Side-chain replacements in a minibinder against a DUF2116 family Zn-ribbon protein

The target is a DUF2116 family Zn-ribbon domain-containing protein from Bacteroidales.

Target sequence: MKNLEEESRGRCLECGDALPYGRSDMKFCCVSCKSRYHYVNGGYLKGLRLKTIGALDRNHEILESLLEKGVTSMNIPDLAQMGYRFDCITSYHKVRNHSEYRCFDLKYYMSESRIFGLSRVAAMKSPAKKG

Starting binder sequence: NQLLELKKQLKKLKKESRQLQKVLIFLEEELVSLIRQFEASSGGGSHSHSSVRAYKKKIRKLMKKIKRLEKKLDKIDREIMKLEIQLKQHQ

This is the structural model for those sequences.
């Protein structure tokens, strides 16, 4: 019974305040709430997410091209010059006295000036591998 | 003369840099091999605490050697850059 009465009045998607009676098609109580909601859930954050995913995809392609050439280590400045973005990784963890980085199914270690040990994570299947 | 000495020094430093890079890559491959051995051993079962400690010590020692080599390379590469600038000013 309470839920039916509460459902007859719309609520602001951002702050949760009851909307004016008779305005059940209204989503926000004010322009400020509408703006904050769309800032978080709309074009800005969606654009940022897509840029991040794009950078991860580009990073993966760069690392894949190195593996195809048999290159498993490289100077950090040289990798950066290829367009690699070091702030776009999918995981990081400290393993003993070293740090392991991953970009999807590829992993490497990083020292002060180099990446090395570039390889595919054995537990993951690459779309390029069949069988 | 001074120009000839700059060219000789530059050639010597470039040769040293290339040689140290080869050693660095070799050590990196040894480190990866050691990490893989440790991961295979840890995941597979019956290991003593002394075995784990031995792997950690080897890994740490190798990382220290790599770090020393990287610092030496950075210093050599900076000196090469300085000499190249000086050589261009004389040419």
């Amino acid at each position: 019974m309470k839920n039916l009465e509460e459902e007859s009045r719309g609520r602001c998607l951002e702050c949760g305040d009851a909307l004016p009676y008779g305005r059940s098609d209204m989503k926000f109580c004010c322009v400020s709430c509408k703006s904050r909601y769309h800032y978080v859930n709309g074009g800005y954050l969606k654009g940022l997410r897509l840029k991040t995913i794009g950078a991860l995809d580009r990073n993966h392609e760069i690392l894949e091209s190195l593996l195809e050439k048999g290159v498993t280590s490289m100077n950090i400045p040289d990798l950066a010059q290829m367009g690699y973005r070091f702030d776009c990784i999918t995981s990081y963890h400290k393993v003993r006295n070293h740090s392991e980085y991953r970009c999807f199914d590829l992993k490497y270690y990083m020292s002060e000036s180099r990446i090395f040990g570039l390889s595919r994570v054995a537990a993951m299947k690459s779309p390029a591998k069949k069988g | 003369n001074q120009l000839l000495e700059l060219k000789k020094q530059l050639k010597k430093l470039k040769k040293e840099s290339r040689q140290l890079q080869k050693v660095l890559i070799f050590l990196e491959e040894e480190l990866v091999s050691l990490i893989r051995q440790f991961e295979a051993s840890s995941g597979g079962g019956s290991h003593s605490h002394s075995s784990v400690r031995a792997y950690k010590k080897k890994i740490r020692k190798l990382m220290k050697k790599i770090k020393r080599l990287e610092k030496k390379l950075d210093k050599i590469d900076r000196e090469i850059m300085k000499l190249e600038i000086q050589l261009k000013q004389h040419q």

All structures and outcomes here come from computed models of the complex, and none has been measured.

(1) Glu39Tyr, in the binder's first helix, is predicted to be deleterious. In the starting design, which serves as the first template, Glu39 lies near the target's Glu100. Removing a like charge might seem useful, but the mutant cannot be placed on the target with confidence. The aromatic ring may be too bulky here, although no modelled contact establishes this.

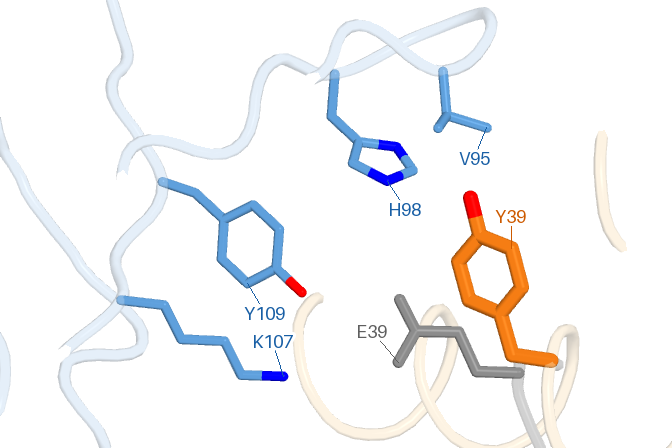
Glu39Tyr beside target Val95, His98, Lys107 and Tyr109, with the old side chain gray, the new one orange and target residues blue. In every panel, a dashed line is a polar contact in that particular model; the discussion ignores those that don't recur across predictions.

(2) Leu24Thr + Ile35Phe + Glu70Asp + Lys71Arg is predicted to bind much more weakly. In the template, Leu24 rests against the target's Arg114, Ile35 against its His98 and Tyr109, and Glu70 hydrogen-bonds to its Ser111 and Ser113; Lys71 has no regular partner. The mutant has no reliable binding geometry. Shortening two contacting side chains and enlarging a third could spoil the fit, but their effects cannot be separated.

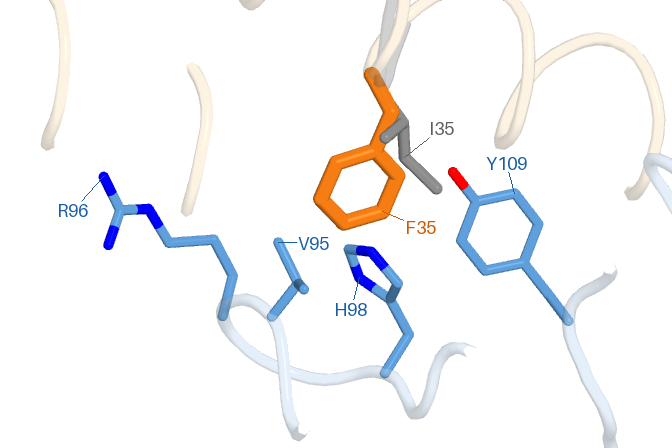
Ile35Phe, overlaid on the template's pose, with target Val95, Arg96, His98 and Tyr109.

(3) Arg36Gln + Lys56Glu is strongly favored by the calculation. Lys56, in the second helix, holds a positive charge against the target's Arg96, whereas Glu56 forms a salt bridge with it. Gln36 gives up the hydrogen bond from Arg36 to target Ser119 and finds no substitute. Turning repulsion into attraction is the likeliest source of the gain, though neither replacement is tested alone. This mutant becomes the template.

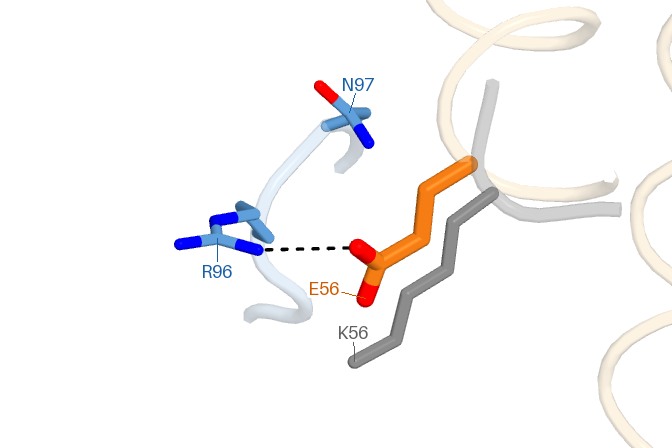
Lys56Glu with target Arg96 and Asn97.

(4) Lys58Gln is predicted to be neutral. Neither side chain keeps any contact with the target. Although position 58 is close in sequence to the new salt bridge, its charge appears to matter little, and the template retains lysine.

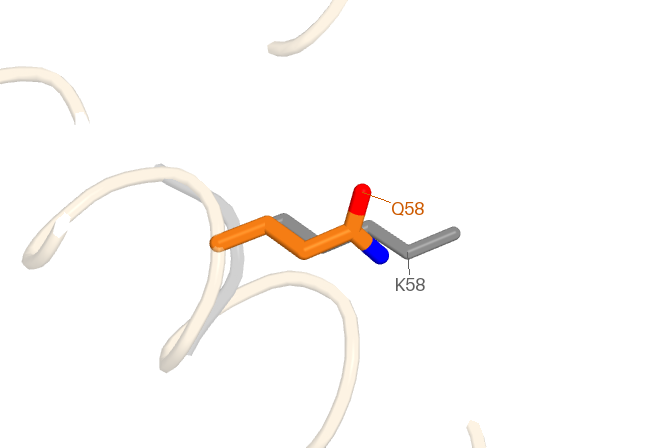
Lys58Gln, with no target residue near enough to be drawn.

(5) With Glu28Trp, predicted binding is far weaker. Glu28, in the first helix, hydrogen-bonds to the target's Ser73, forms a salt bridge with Arg114 and lies against Phe116. Tryptophan offers ample surface for packing but cannot reproduce the polar interactions of a carboxylate. Their loss plausibly explains why the model finds no convincing arrangement for the complex.

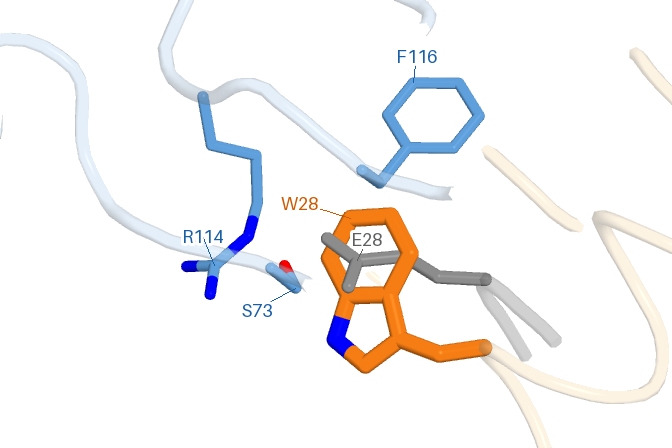
Glu28Trp with target Ser73, Arg114 and Phe116.

(6) Leu24His + Glu28Ser + Leu31Ile + Glu39Lys is strongly disfavored. In the template, Leu24 and Glu28 engage the target's Arg114, Leu31 covers its Phe116, and Glu39 only grazes its His98 and Tyr109. The mutant's placement is uncertain, so no new contacts can be described. Small serine and large tryptophan both lack the charge of Glu28, which suggests a shared cause with mutant 5, but the other three replacements may contribute.

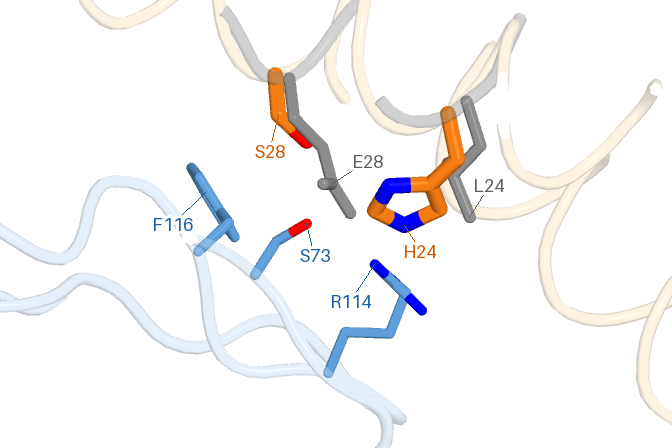
Glu28Ser and Leu24His, overlaid on the template's pose, with target Ser73, Arg114 and Phe116.

(7) Ile59Asp is predicted to be beneficial. Ile59, in the second helix, packs against the target's Asn97; Asp59 instead lies against His98 and hydrogen-bonds to it. A short polar side chain seems to suit these polar neighbors better than a hydrocarbon does. The surrounding interface also adjusts, with Leu31, Ile35 and Phe38 gaining contact with target His98, Val95 and Arg96, respectively. Met63 leaves target Asn97, and Glu70 loses its bond to target Ser111. Asp59 is carried forward.

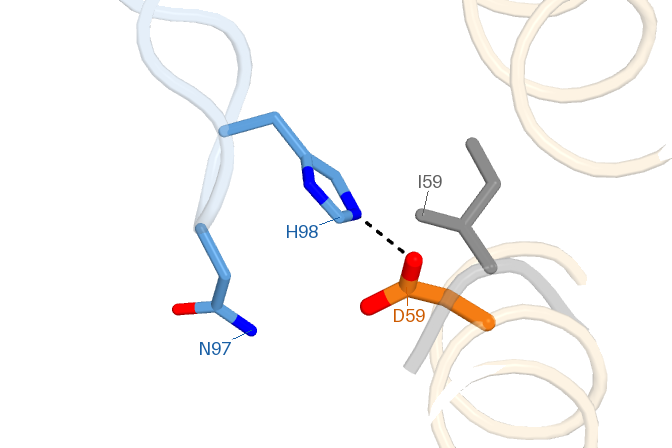
Ile59Asp with target Asn97 and His98.

(8) Gln21Val + Phe38Trp + Asp74Phe + Met81Val is predicted to bind more tightly. Only position 38 touches the target: phenylalanine meets Val95 and Arg96, while tryptophan meets Arg96 alone. An indole is a good partner for arginine because its broad, electron-rich face can accommodate the cation. Elsewhere, Asp59 gains a hydrogen bond to target Asn97, and Glu70 recovers the one to Ser111. The gain cannot be assigned to any single replacement, and all four enter the template.

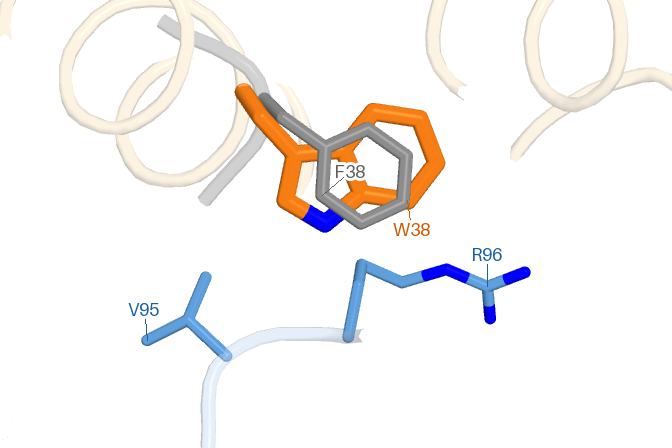
Phe38Trp with target Val95 and Arg96.

(9) Glu70Asp is disfavored by the calculation. Glu70 hydrogen-bonds to the target's loop residues Ser111 and Ser113 and packs against Arg114. Asp70 retains only the link to Ser113. The charge is unchanged, so the likely cause is that, on this template, the shorter side chain does not settle where it can engage the rest of the loop.

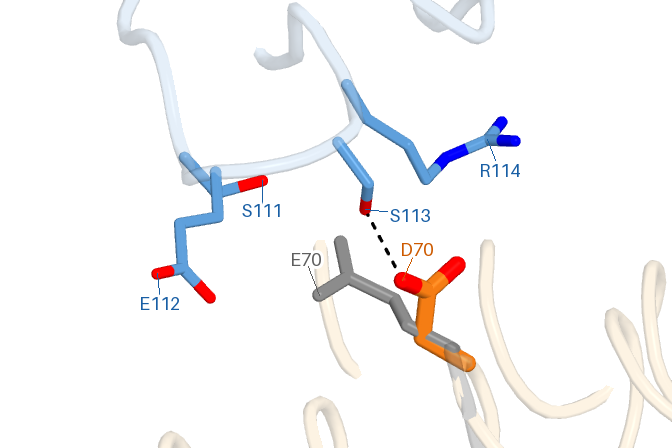
Glu70Asp with target Ser111, Glu112, Ser113 and Arg114.

(10) For Leu31Asn + Tyr55Gln + Glu56Trp + Met63Thr, the calculation predicts much weaker binding. Asn31 stays against the target's Phe116 and exchanges packing on His98 for a hydrogen bond, but the other positions lose their hold. Gln55 scarcely reaches target Arg96, which Tyr55 covers, and Thr63 scarcely reaches His98, which Met63 covers. Trp56 forfeits the salt bridge to Arg96 and a hydrogen bond to Asn97. Asp59 also loses Asn97, and Glu70 leaves Arg114. The new hydrogen bond apparently cannot offset these combined losses.

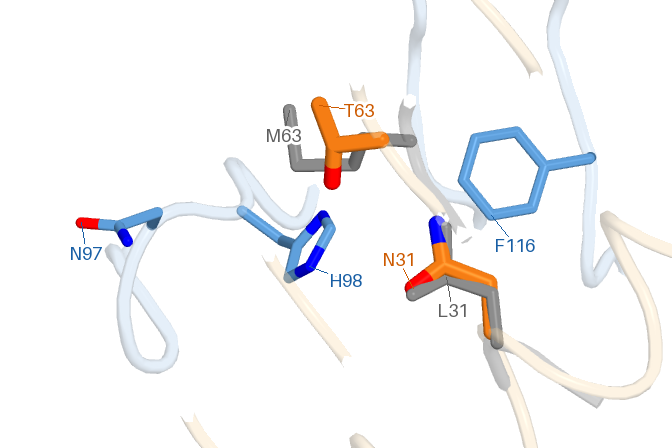
Leu31Asn and Met63Thr with target Asn97, His98 and Phe116.

(11) Ile25Met + Leu73Asn leaves predicted binding essentially unchanged. Both residues at position 25 merely brush the target's Ser73 and Arg114, and Asn73 of the binder loses the faint contact of Leu73 with Arg114. That arginine now packs against Glu28 in place of Leu24 and Glu70. These changes at the rim appear to exchange comparable contacts, and neither replacement is kept.

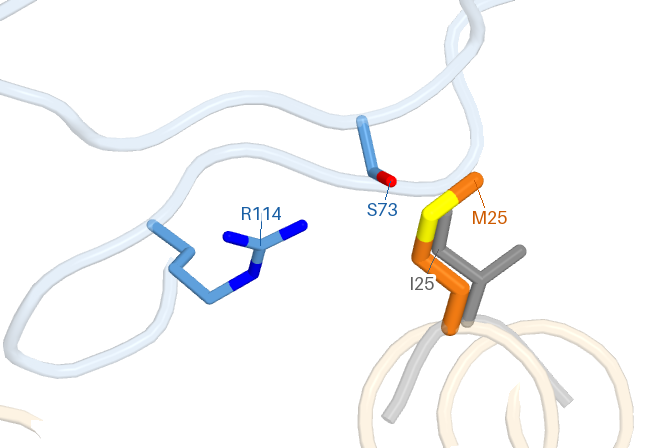
Ile25Met with target Ser73 and Arg114.

(12) Asp77Leu, toward the end of the second helix, is favored by the calculation. Asp77 has no lasting contact, and Leu77 only skims the target's Asn75, so direct contact hardly explains the result. However, Phe74, about one helical turn away, now packs against target Asn75 and Pro77, and Glu70 gains a hydrogen bond to the backbone of Ser113. A nonpolar neighbor may help the phenyl ring settle onto the target. Leu77 joins the template.

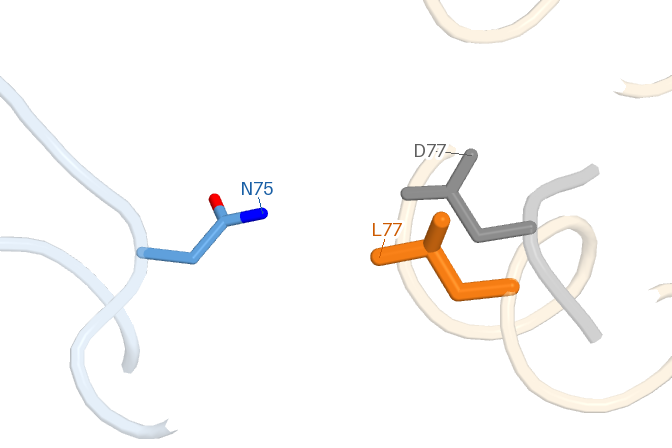
Asp77Leu with target Asn75.

(13) Leu73Lys is predicted to bind more weakly. Leu73 makes only marginal contact with the target's Asn75 and Arg114. Lys73 hydrogen-bonds to Asn75 but brings a positive charge near Arg114, while Phe74 loses its packing on Asn75 and Pro77, and Glu70 its bond to the Ser113 backbone. Uncharged asparagine is tolerated in mutant 11, on an earlier template, so the added charge seems a likelier cause than the loss of leucine.

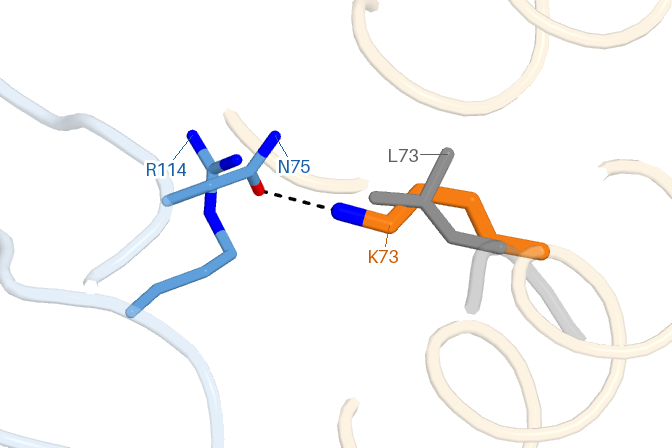
Leu73Lys with target Asn75 and Arg114.

(14) The calculation treats Leu31Ile + Glu70Asp as neutral. Ile31 keeps contact with the target's His98 but loses Phe116. Asp70 leaves Arg114 and, unlike in mutant 9, hydrogen-bonds to both Ser111 and Ser113 and to the backbone of Glu112 and Ser113, at the price of approaching the negative charge of Glu112. Leu73 gains packing on target Ser113 and Arg114, but Glu28 loses its bond to target Ser73, Asp59 its bond to Asn97, and Phe74 its contact with Asn75. Gains and losses seem to cancel, and the template stands.

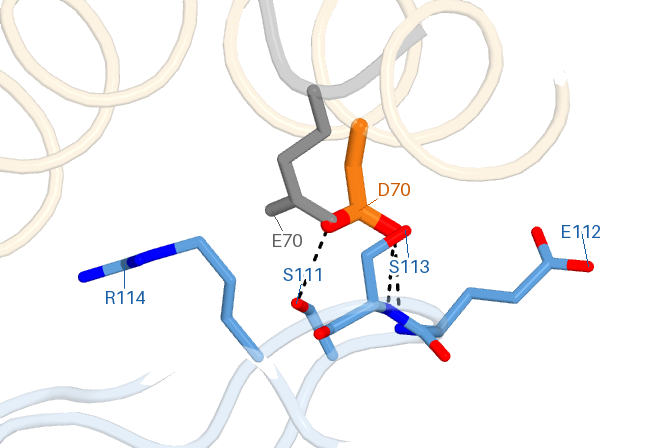
Glu70Asp with target residues Ser111 through Arg114.

(15) Gly44Ser has no appreciable predicted effect. The position lies in the glycine- and serine-rich stretch at the end of the first helix, and neither residue holds a contact with the target. The added hydroxyl apparently has nothing to engage, and glycine is retained.

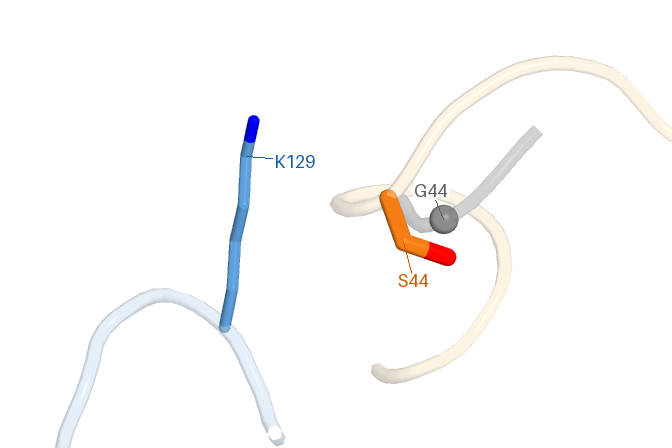
Gly44Ser with target Lys129.

(16) Val52Met + Asp59Glu + Glu70Arg + Leu73Gly is predicted to be deleterious. Arg70 packs against the target's Arg114 and Phe116, but it abandons the hydrogen bonds to Ser111 and Ser113 and sets like charges together. Glu59 keeps the bond to target His98 while losing Asn97, as does the unchanged Glu56. Met52, like valine, is barely in reach of target Arg96; Gly73 makes no contact and may destabilize the helix. The charge reversal is a reasonable suspect, though it is not isolated.

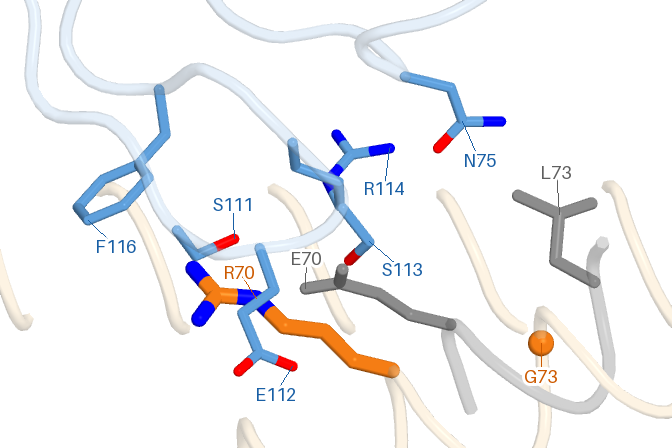
Glu70Arg and Leu73Gly with target Asn75, Ser111, Glu112, Ser113, Arg114 and Phe116.

(17) Glu70Asp, made alone on the current template, is predicted to be neutral. As in mutant 14, aspartate trades contact with the target's Arg114 for closer backbone hydrogen bonding in the Ser111–Ser113 loop, near the like charge of Glu112. Leu73 gains packing on target Ser113 and Arg114, while Glu28 loses target Ser73, and Phe74 loses Asn75 and Pro77. The only sequence difference from mutant 9 is Leu77, so even a conservative replacement can depend on its background. The similarity to mutant 14 also suggests that Leu31Ile costs little there. Glu70 is retained.

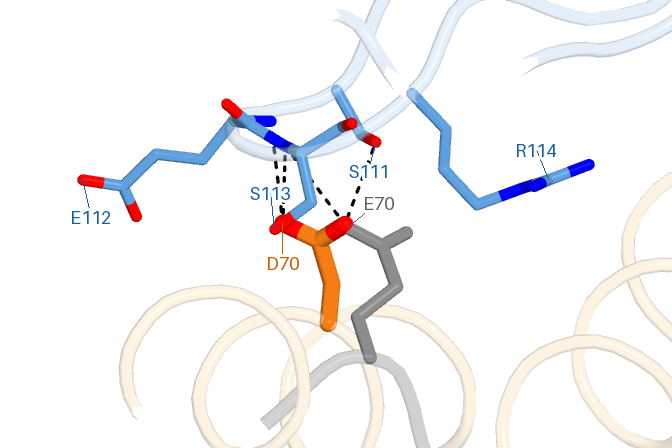
Glu70Asp with the target's Ser111, Glu112, Ser113 and Arg114.

The best design is mutant 12, which carries Gln21Val + Arg36Gln + Phe38Trp + Lys56Glu + Ile59Asp + Asp74Phe + Asp77Leu + Met81Val. It is predicted to bind much more tightly than the starting design, and its interface is modelled with confidence.

Final binder sequence: NQLLELKKQLKKLKKESRQLVKVLIFLEEELVSLIQQWEASSGGGSHSHSSVRAYEKKDRKLMKKIKRLEKKLFKILREIVKLEIQLKQHQ

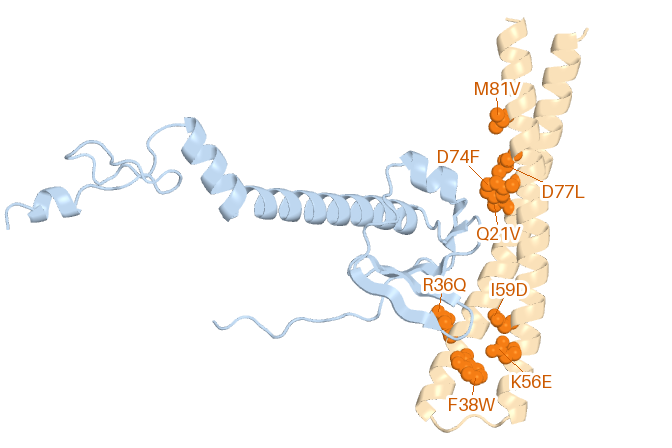
The whole final complex, with the target pale blue, the binder pale orange and side chains that differ from the start shown as orange spheres.

Against this target, the predictions favor acidic side chains at four binder positions. Glu28 pairs with the target's Arg114 and Ser73, Glu56 with Arg96 and Asn97, Asp59 with Asn97 and His98, and Glu70 with Ser111 and Ser113. Aspartate can serve at position 70 when Leu77 is present, but offers no predicted advantage.

Nonpolar and aromatic residues complete the modelled interface, although their individual contributions are less well established. Leu31, Val32, Ile35 and Met63 cover the target surface formed by Val95, His98, Tyr109 and Phe116. Trp38 and Tyr55 lie against target Arg96, and Phe74 reaches target Asn75, Pro77 and Ser113, apparently helped by Leu77.

The predictions argue against removing the carboxylate at position 28, placing tyrosine at 39, or stripping the contacts around target Arg96 and His98. They also disfavor positive charge facing the target's arginines, clearly at binder position 73 and probably at 56 and 70. An added hydrogen bond is not enough to make a mutant favored when established contacts are lost with it.